Side chain changes in a minibinder against acyl-CoA thioesterase

The starting design was a helical minibinder of 92 residues, modelled lying across exposed strands of its target, an acyl-CoA thioesterase. Its third helix ran along those strands and a neighbouring helix, while its first and fourth helices reached the target's C-terminal helix. All structures and binding outcomes here came from computation, not experiment.

Target sequence: MSARELTLQFLAEPADVNFGGKVHGGMVMKWIDQAGYACAAGWCGGYAVTVYVGGIRFLRPIQIGQLVEVHAKVIHTGTTSMHLAVDVYSRHPTDPERRKTTHCIIIFVAMDEQGKPTPVPQWQPVSENDLQLQQYAKKLMALREELDKEMRQHM

Starting design: SAGEALAEMMLILAEAALADGRPDMDKLKKKYSPEEFKKAVENLKDANSRFMEKIGKVMEELQDKGPDEFSEEFEIAHFKAFYEFLDEVKNE

The predicted pose of the binder on its target:
Amino acid sequence: MSARELTLQFLAEPADVNFGGKVHGGMVMKWIDQAGYACAAGWCGGYAVTVYVGGIRFLRPIQIGQLVEVHAKVIHTGTTSMHLAVDVYSRHPTDPERRKTTHCIIIFVAMDEQGKPTPVPQWQPVSENDLQLQQYAKKLMALREELDKEMRQHM
Amino acid sequence: SAGEALAEMMLILAEAALADGRPDMDKLKKKYSPEEFKKAVENLKDANSRFMEKIGKVMEELQDKGPDEFSEEFEIAHFKAFYEFLDEVKNE
């Protein structure tokens, strides 16, 4: 049975922050990639590689000592690809209410150790929210395709 | 070179995934030696991690402009960062 979603939780540590005491964007993306990989590998039952990240929104900073929660879930599947929505939340440990700090879409391809892409279990949306997330993933794909056309025109 | 194979591999994987297509890895196996292809596969995870750090910094610099879903400015910056990174990988 393939798990559709996964959450990682941890405290933001001093080594994670930039000069201003906020967690730097590179570290947030590392956490996103780690949660995404764990979710994708769990879904396909094997090795997966990151192939794209997009739809990135930095909504608020994360500070030292905050409890960080990174939630990844499958929102669309291709033949060998898994599109995941990843949402990052933070809160002070004594605050019962978390706030979303970062959102993105990250795409993995299932692959064996010889570099061959492998088929993945297909995910089907069941709730209205899941349908909207799948449509969001498809809109991002279409937007990137249009940007590629325009950029290649001028290259 | 193994860097050229890796850069092309990253591009082929991204393009196929965005189109819901199957990546044509056989094209790379015919174009590059088995040793170049194997090294590219071995280096793929590290290259992706390096790009994730790079794109995190690029997007952090843009965050003060406020969120704007599907902003062309953010996607253009991402596009440029990706192709610049591929050029770096190609020359390693």

Each variant was built on the baseline, meaning the best design up to that point, and compared with it.

The first variant combined L44H and N48R in the third helix. Leu44 had rested on target Val49, and Asn48 had hydrogen bonded to the backbone of target Thr50. The prediction was that the pair probably impaired binding, so it was set aside. His44 still touched Val49, and Arg48 made a salt bridge with target Asp33. A polar histidine may have suited the greasy spot poorly, or the long arginine may have been hard to accommodate.

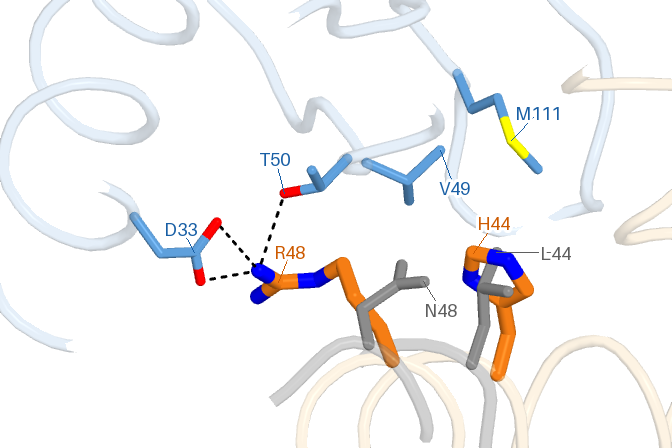
L44H and N48R, with old side chains in gray, new ones in orange, and target Asp33, Val49, Thr50 and Met111 in blue. Throughout, dashed lines are the polar contacts of just the one model drawn; the description keeps to bonds found in a majority of the models.

Next came M59F, further along the third helix, where methionine had lain against target Ile56 and Phe58. Set against the baseline, this variant was predicted to bind tighter, and it became the new baseline. The ring contacted target Gly25, Val28, Met29, Phe58 and Thr102, and binder Gly56 and Ser71 gained hydrogen bonds to the target backbone, although Glu60 lost one. A broad, rigid ring likely filled this largely nonpolar pocket better than a flexible methionine.

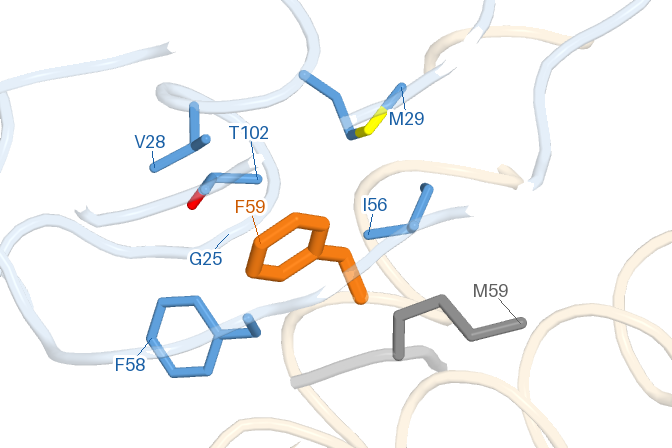
M59F among target Gly25, Val28, Met29, Ile56, Phe58 and Thr102.

F70Q and K80F were both in the fourth helix. Phe70 had covered target Ile56 and Phe58, while Lys80 had only grazed target Met151. Under these changes, the modelled interface became weaker, and neither was kept. Gln70 hydrogen bonded to the backbone of Phe58 but left Ile56, and Phe80 settled against Met151. The hydrogen bonds from binder Gly56 and Ser71 disappeared. Losing aromatic cover over the target loop plausibly outweighed the gains, though the changes were not separated.

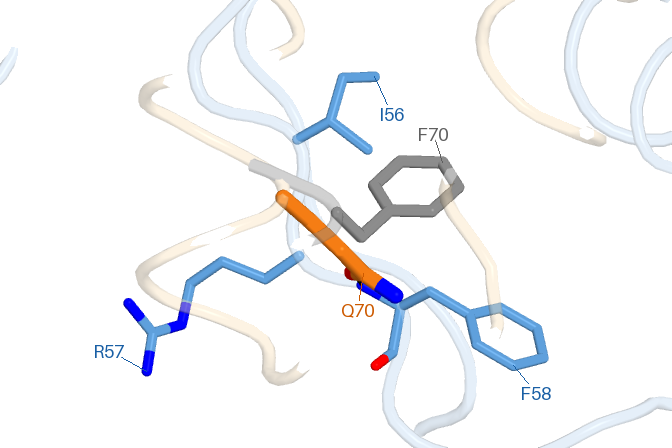
F70Q beside target Ile56, Arg57 and Phe58.

The binder was then altered by D20S and P67D. Asp20, in the loop after the first helix, had hydrogen bonded to target His76 and touched target Gly78 and Met141. Pro67, in the fourth helix, had leaned on target Leu59. The predicted grip loosened greatly, and the baseline stood. Ser20 retained only the hydrogen bond, Asp67 hardly reached the target, and binder Asp68 lost its salt bridge with target Arg57. Thinner packing at either site could have contributed.

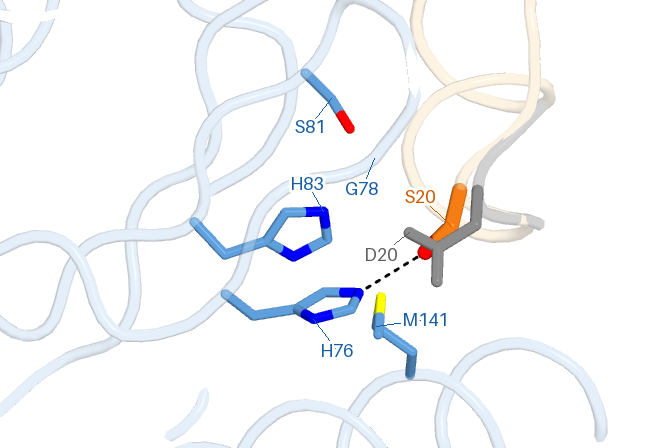
D20S with target His76, Gly78, Ser81, His83 and Met141.

G56R and H78Y followed. Gly56, in the third helix, had shared a backbone hydrogen bond with target Gly26. His78, in the fourth, had contacted target Tyr52 and hydrogen bonded to target Arg144. This variant was a keeper, predicted to bind better, and both changes joined M59F in the baseline. Arg56 stretched across target Gly26, Met29 and Lys30, despite the lysine's like charge. Tyr78 lay against target Tyr52 and Val53 and hydrogen bonded to the backbone of target Val51. The gain may have come from the arginine's added surface, the tyrosine's reach to the strand, or both.

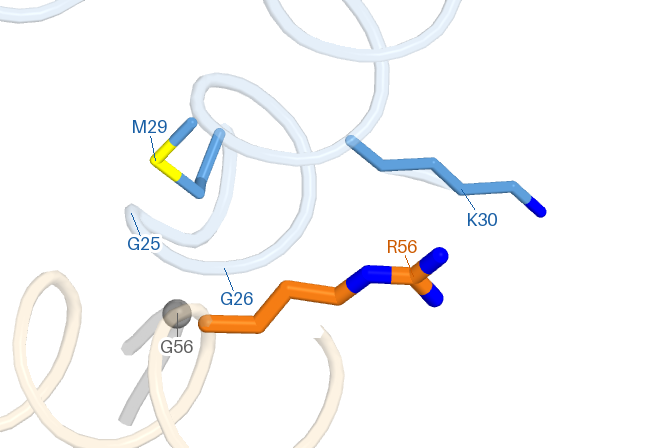
G56R next to target Gly25, Gly26, Met29 and Lys30.

F37L changed a third-helix residue that had just brushed target Gln114. The calculations indicated that it was about neutral toward complex formation, and it was not adopted. Leu37 had no lasting contact with the target, and binder Leu44 slipped off target Met111. The ring had presumably contributed little at this edge.

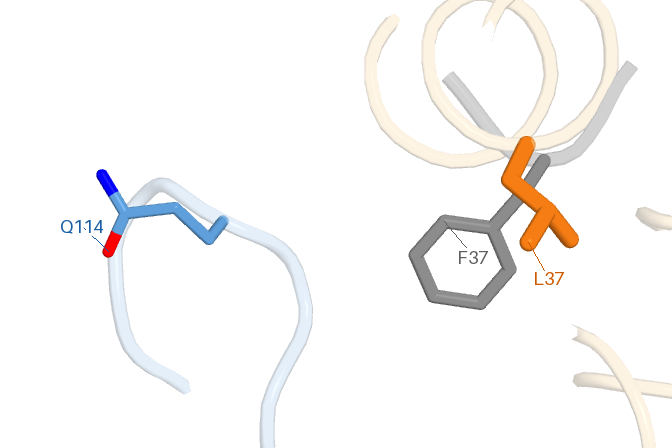
F37L near target Gln114.

L44F and Q63E also lay in the third helix. In the baseline, Leu44 touched target Met111, and Gln63 hydrogen bonded to the backbone of target Gly25. As modelled, the pair probably made no difference to binding, and the baseline stayed. Phe44 shifted to target Val49, Glu63 kept the hydrogen bond, and binder Glu75 gained a salt bridge with target Arg144, while some packing elsewhere was lost. Both replacements seemed able to do roughly the old job, one nonpolar and one polar.

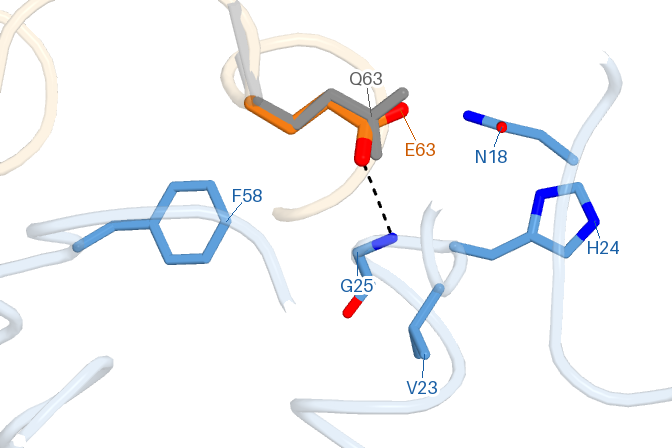
Q63E with target Asn18, Val23, His24, Gly25 and Phe58.

E60S shortened a third-helix glutamate that had hydrogen bonded to target His24. Side by side, variant and baseline were predicted to bind about the same, so Glu60 remained. Ser60 bonded to the backbone of target Gly26 instead, apparently an even trade of polar contacts.

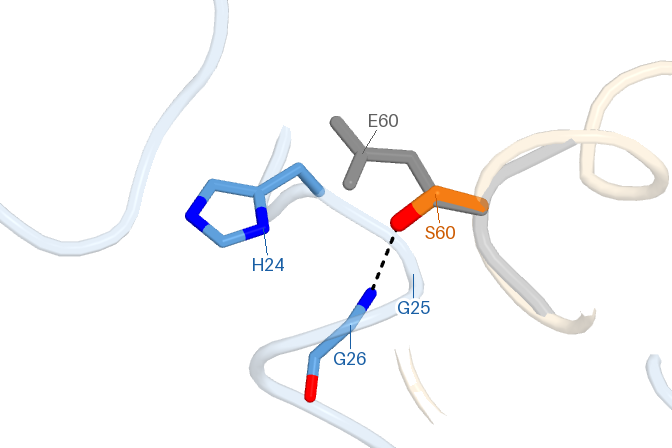
E60S beside target His24, Gly25 and Gly26.

E15M was paired with F70I. Glu15, in the first helix, had formed a salt bridge with target Arg152, and Phe70 still lay over target Ile56 and Phe58. With these changes, the computed interface became much weaker, and they were discarded. Met15 touched target Asp148 but could not replace the charge pair, and Ile70 scarcely reached Phe58. Either loss could have mattered, although the result echoed the earlier setback when the ring at binder position 70 was removed.

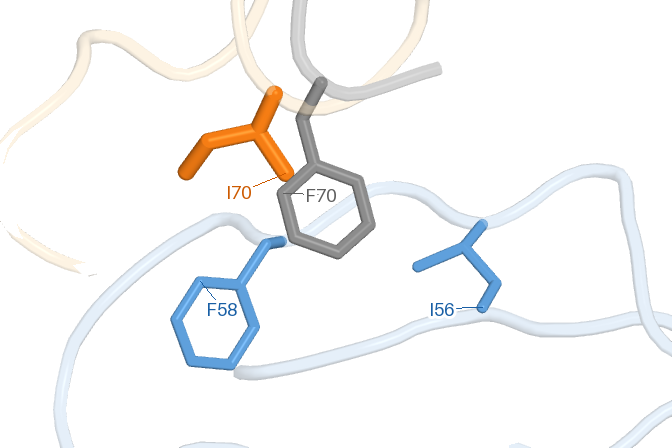
F70I with target Ile56 and Phe58.

The binder was next altered by I55V, at a third-helix position that had rested on target Met29. Its predicted grip stayed much as it was, and Ile55 was retained. Valine reached both Met29 and target Val53, suggesting that a slightly smaller branched side chain served equally well.

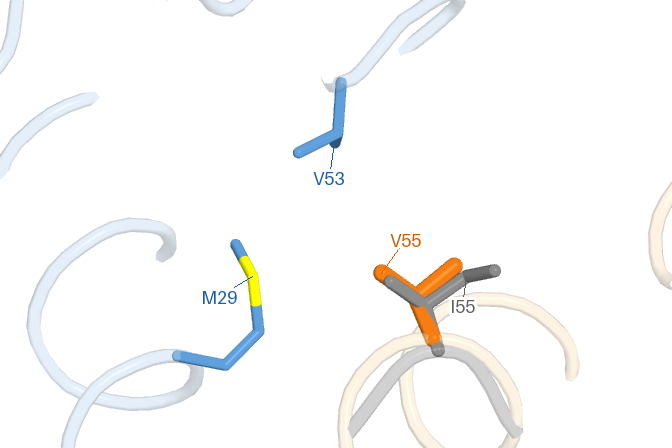
I55V beside target Met29 and Val53.

L18V trimmed a first-helix leucine that had lain along target Arg144. This variant brought no real gain or loss in predicted binding and was not carried forward. Val18 touched target Met141 as well as Arg144, so modest nonpolar bulk appeared sufficient there.

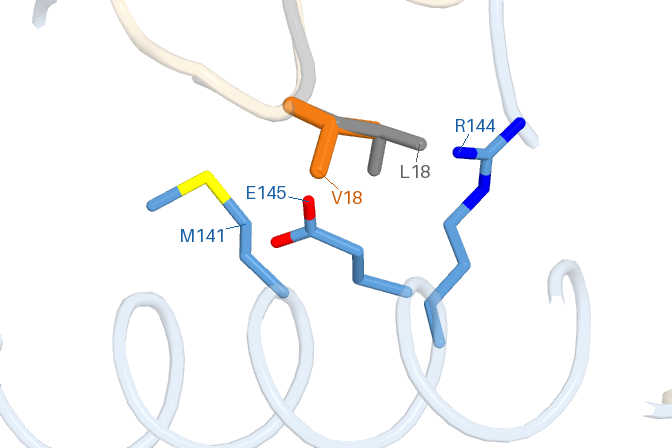
L18V with target Met141, Arg144 and Glu145.

F59A removed the ring that sat among target Gly25, Val28, Met29, Ile56, Phe58 and Thr102. The calculations indicated that this disfavored complex formation, so Phe59 stayed. Alanine made only glancing contact with Gly25 and Met29, and binder Ile55 also came away from Met29. With phenylalanine outperforming both methionine and alanine in single changes, filling this pocket was the likely explanation.

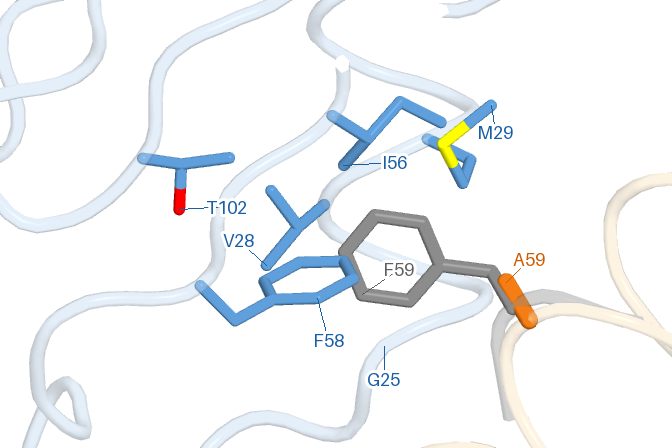
F59A among target Gly25, Val28, Met29, Ile56, Phe58 and Thr102.

P23F and V41H came together. Pro23, in the binder's first loop, had nestled against target Thr80 and Pro117, and Val41, in the third helix, against target Gln114 and Gly115. By prediction, the pair probably impaired binding, and it was left out. His41 kept its neighbours and added a hydrogen bond to the Gly115 backbone, but Phe23 only skimmed Pro117, and binder Asp20 lost its hold on target His76. Proline may have shaped the loop that positioned Asp20, though a cost from V41H could not be excluded.

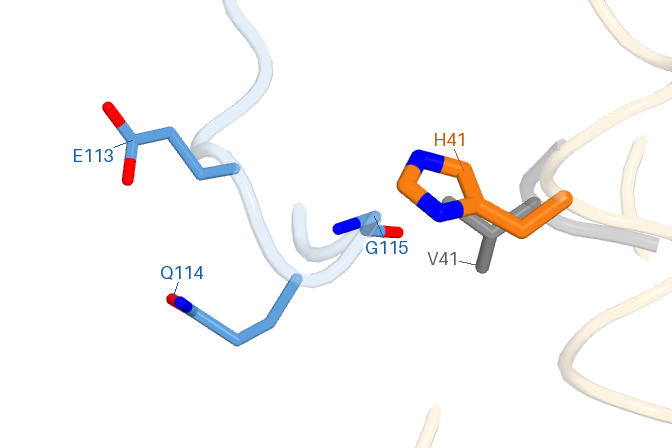
V41H next to target Glu113, Gln114 and Gly115.

D68A and F74L changed the fourth helix. Asp68 had paired with target Arg57, and Phe74 had pressed on target Val53 and Ile56. Compared with the baseline, the variant was expected to bind far more weakly, and it was dropped. Ala68 made a backbone hydrogen bond with target Phe58 in place of the salt bridge, and Leu74 kept Ile56 but lost Val53. The missing charge pair, the smaller nonpolar surface, or both could have been responsible.

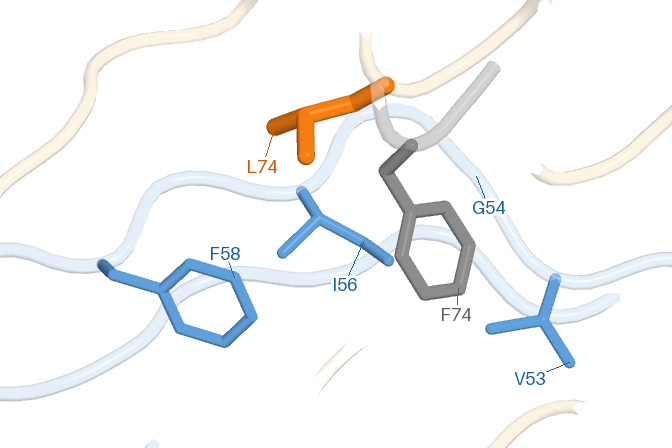
F74L with target Val53, Gly54, Ile56 and Phe58.

N48T and R56L revisited the third helix. Asn48 had touched target Val49 and hydrogen bonded to the backbone of target Thr50, while Arg56 had spanned target Gly26, Met29 and Lys30. Under this pair, the predicted interface became neither clearly stronger nor weaker, and the baseline held. Thr48 made only faint contact, whereas Leu56 kept the arginine's neighbours without placing a like charge by Lys30. That suggested binder position 56 supplied packing more than charge, although a gain there could have masked a loss at position 48.

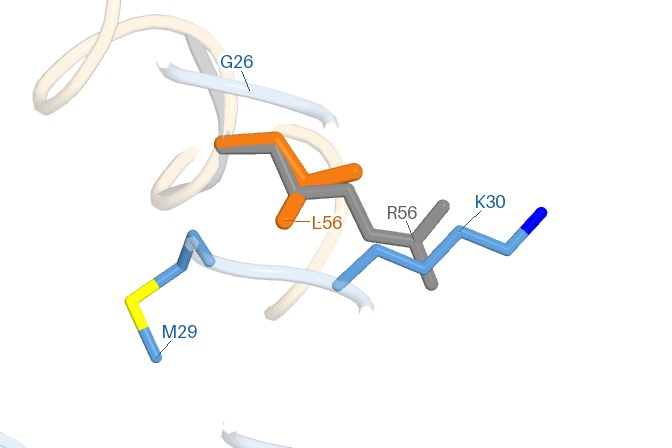
R56L beside target Gly26, Met29 and Lys30.

The best design overall carried G56R, M59F and H78Y. It was predicted to bind better than the starting design, and its interface was modelled with confidence.

Final design: SAGEALAEMMLILAEAALADGRPDMDKLKKKYSPEEFKKAVENLKDANSRFMEKIRKVFEELQDKGPDEFSEEFEIAYFKAFYEFLDEVKNE

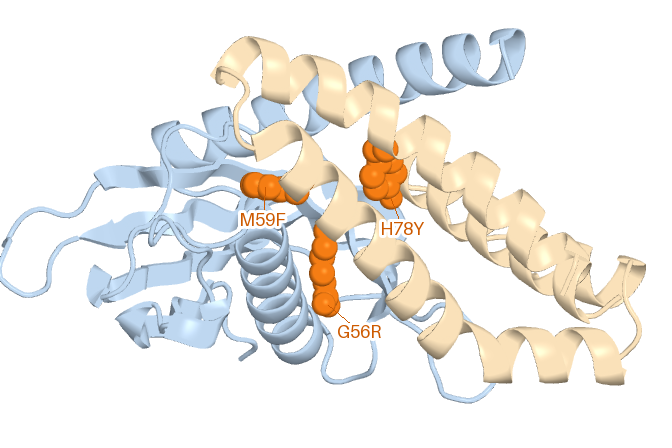
The whole final complex, with the target in pale blue, the binder in pale orange and the side chains that differ from the start as orange spheres.

For this target, the predictions favored aromatic side chains over the nonpolar surface, with polar contacts around them. The clearest case was binder Phe59 in the pocket by target Val28, Met29 and Phe58. Paired changes, which were less conclusive, supported binder Phe70 and Phe74 around target Ile56, Tyr78 reaching the backbone of target Val51, and a side chain with aliphatic length at binder position 56. They also favored keeping binder Glu15 and Asp68 opposite target Arg152 and Arg57, respectively, and the binder loop bearing Asp20 and Pro23 against target His76 and Pro117.

Binder positions 18, 37, 55, 60 and 63 tolerated the replacements tried, and position 44 accepted another nonpolar residue. The things to avoid, by these predictions, were shrinking the central aromatics, removing the acidic partners of the target's arginines and disturbing the first loop. A new salt bridge or hydrogen bond in the model was not by itself a sign of better predicted binding.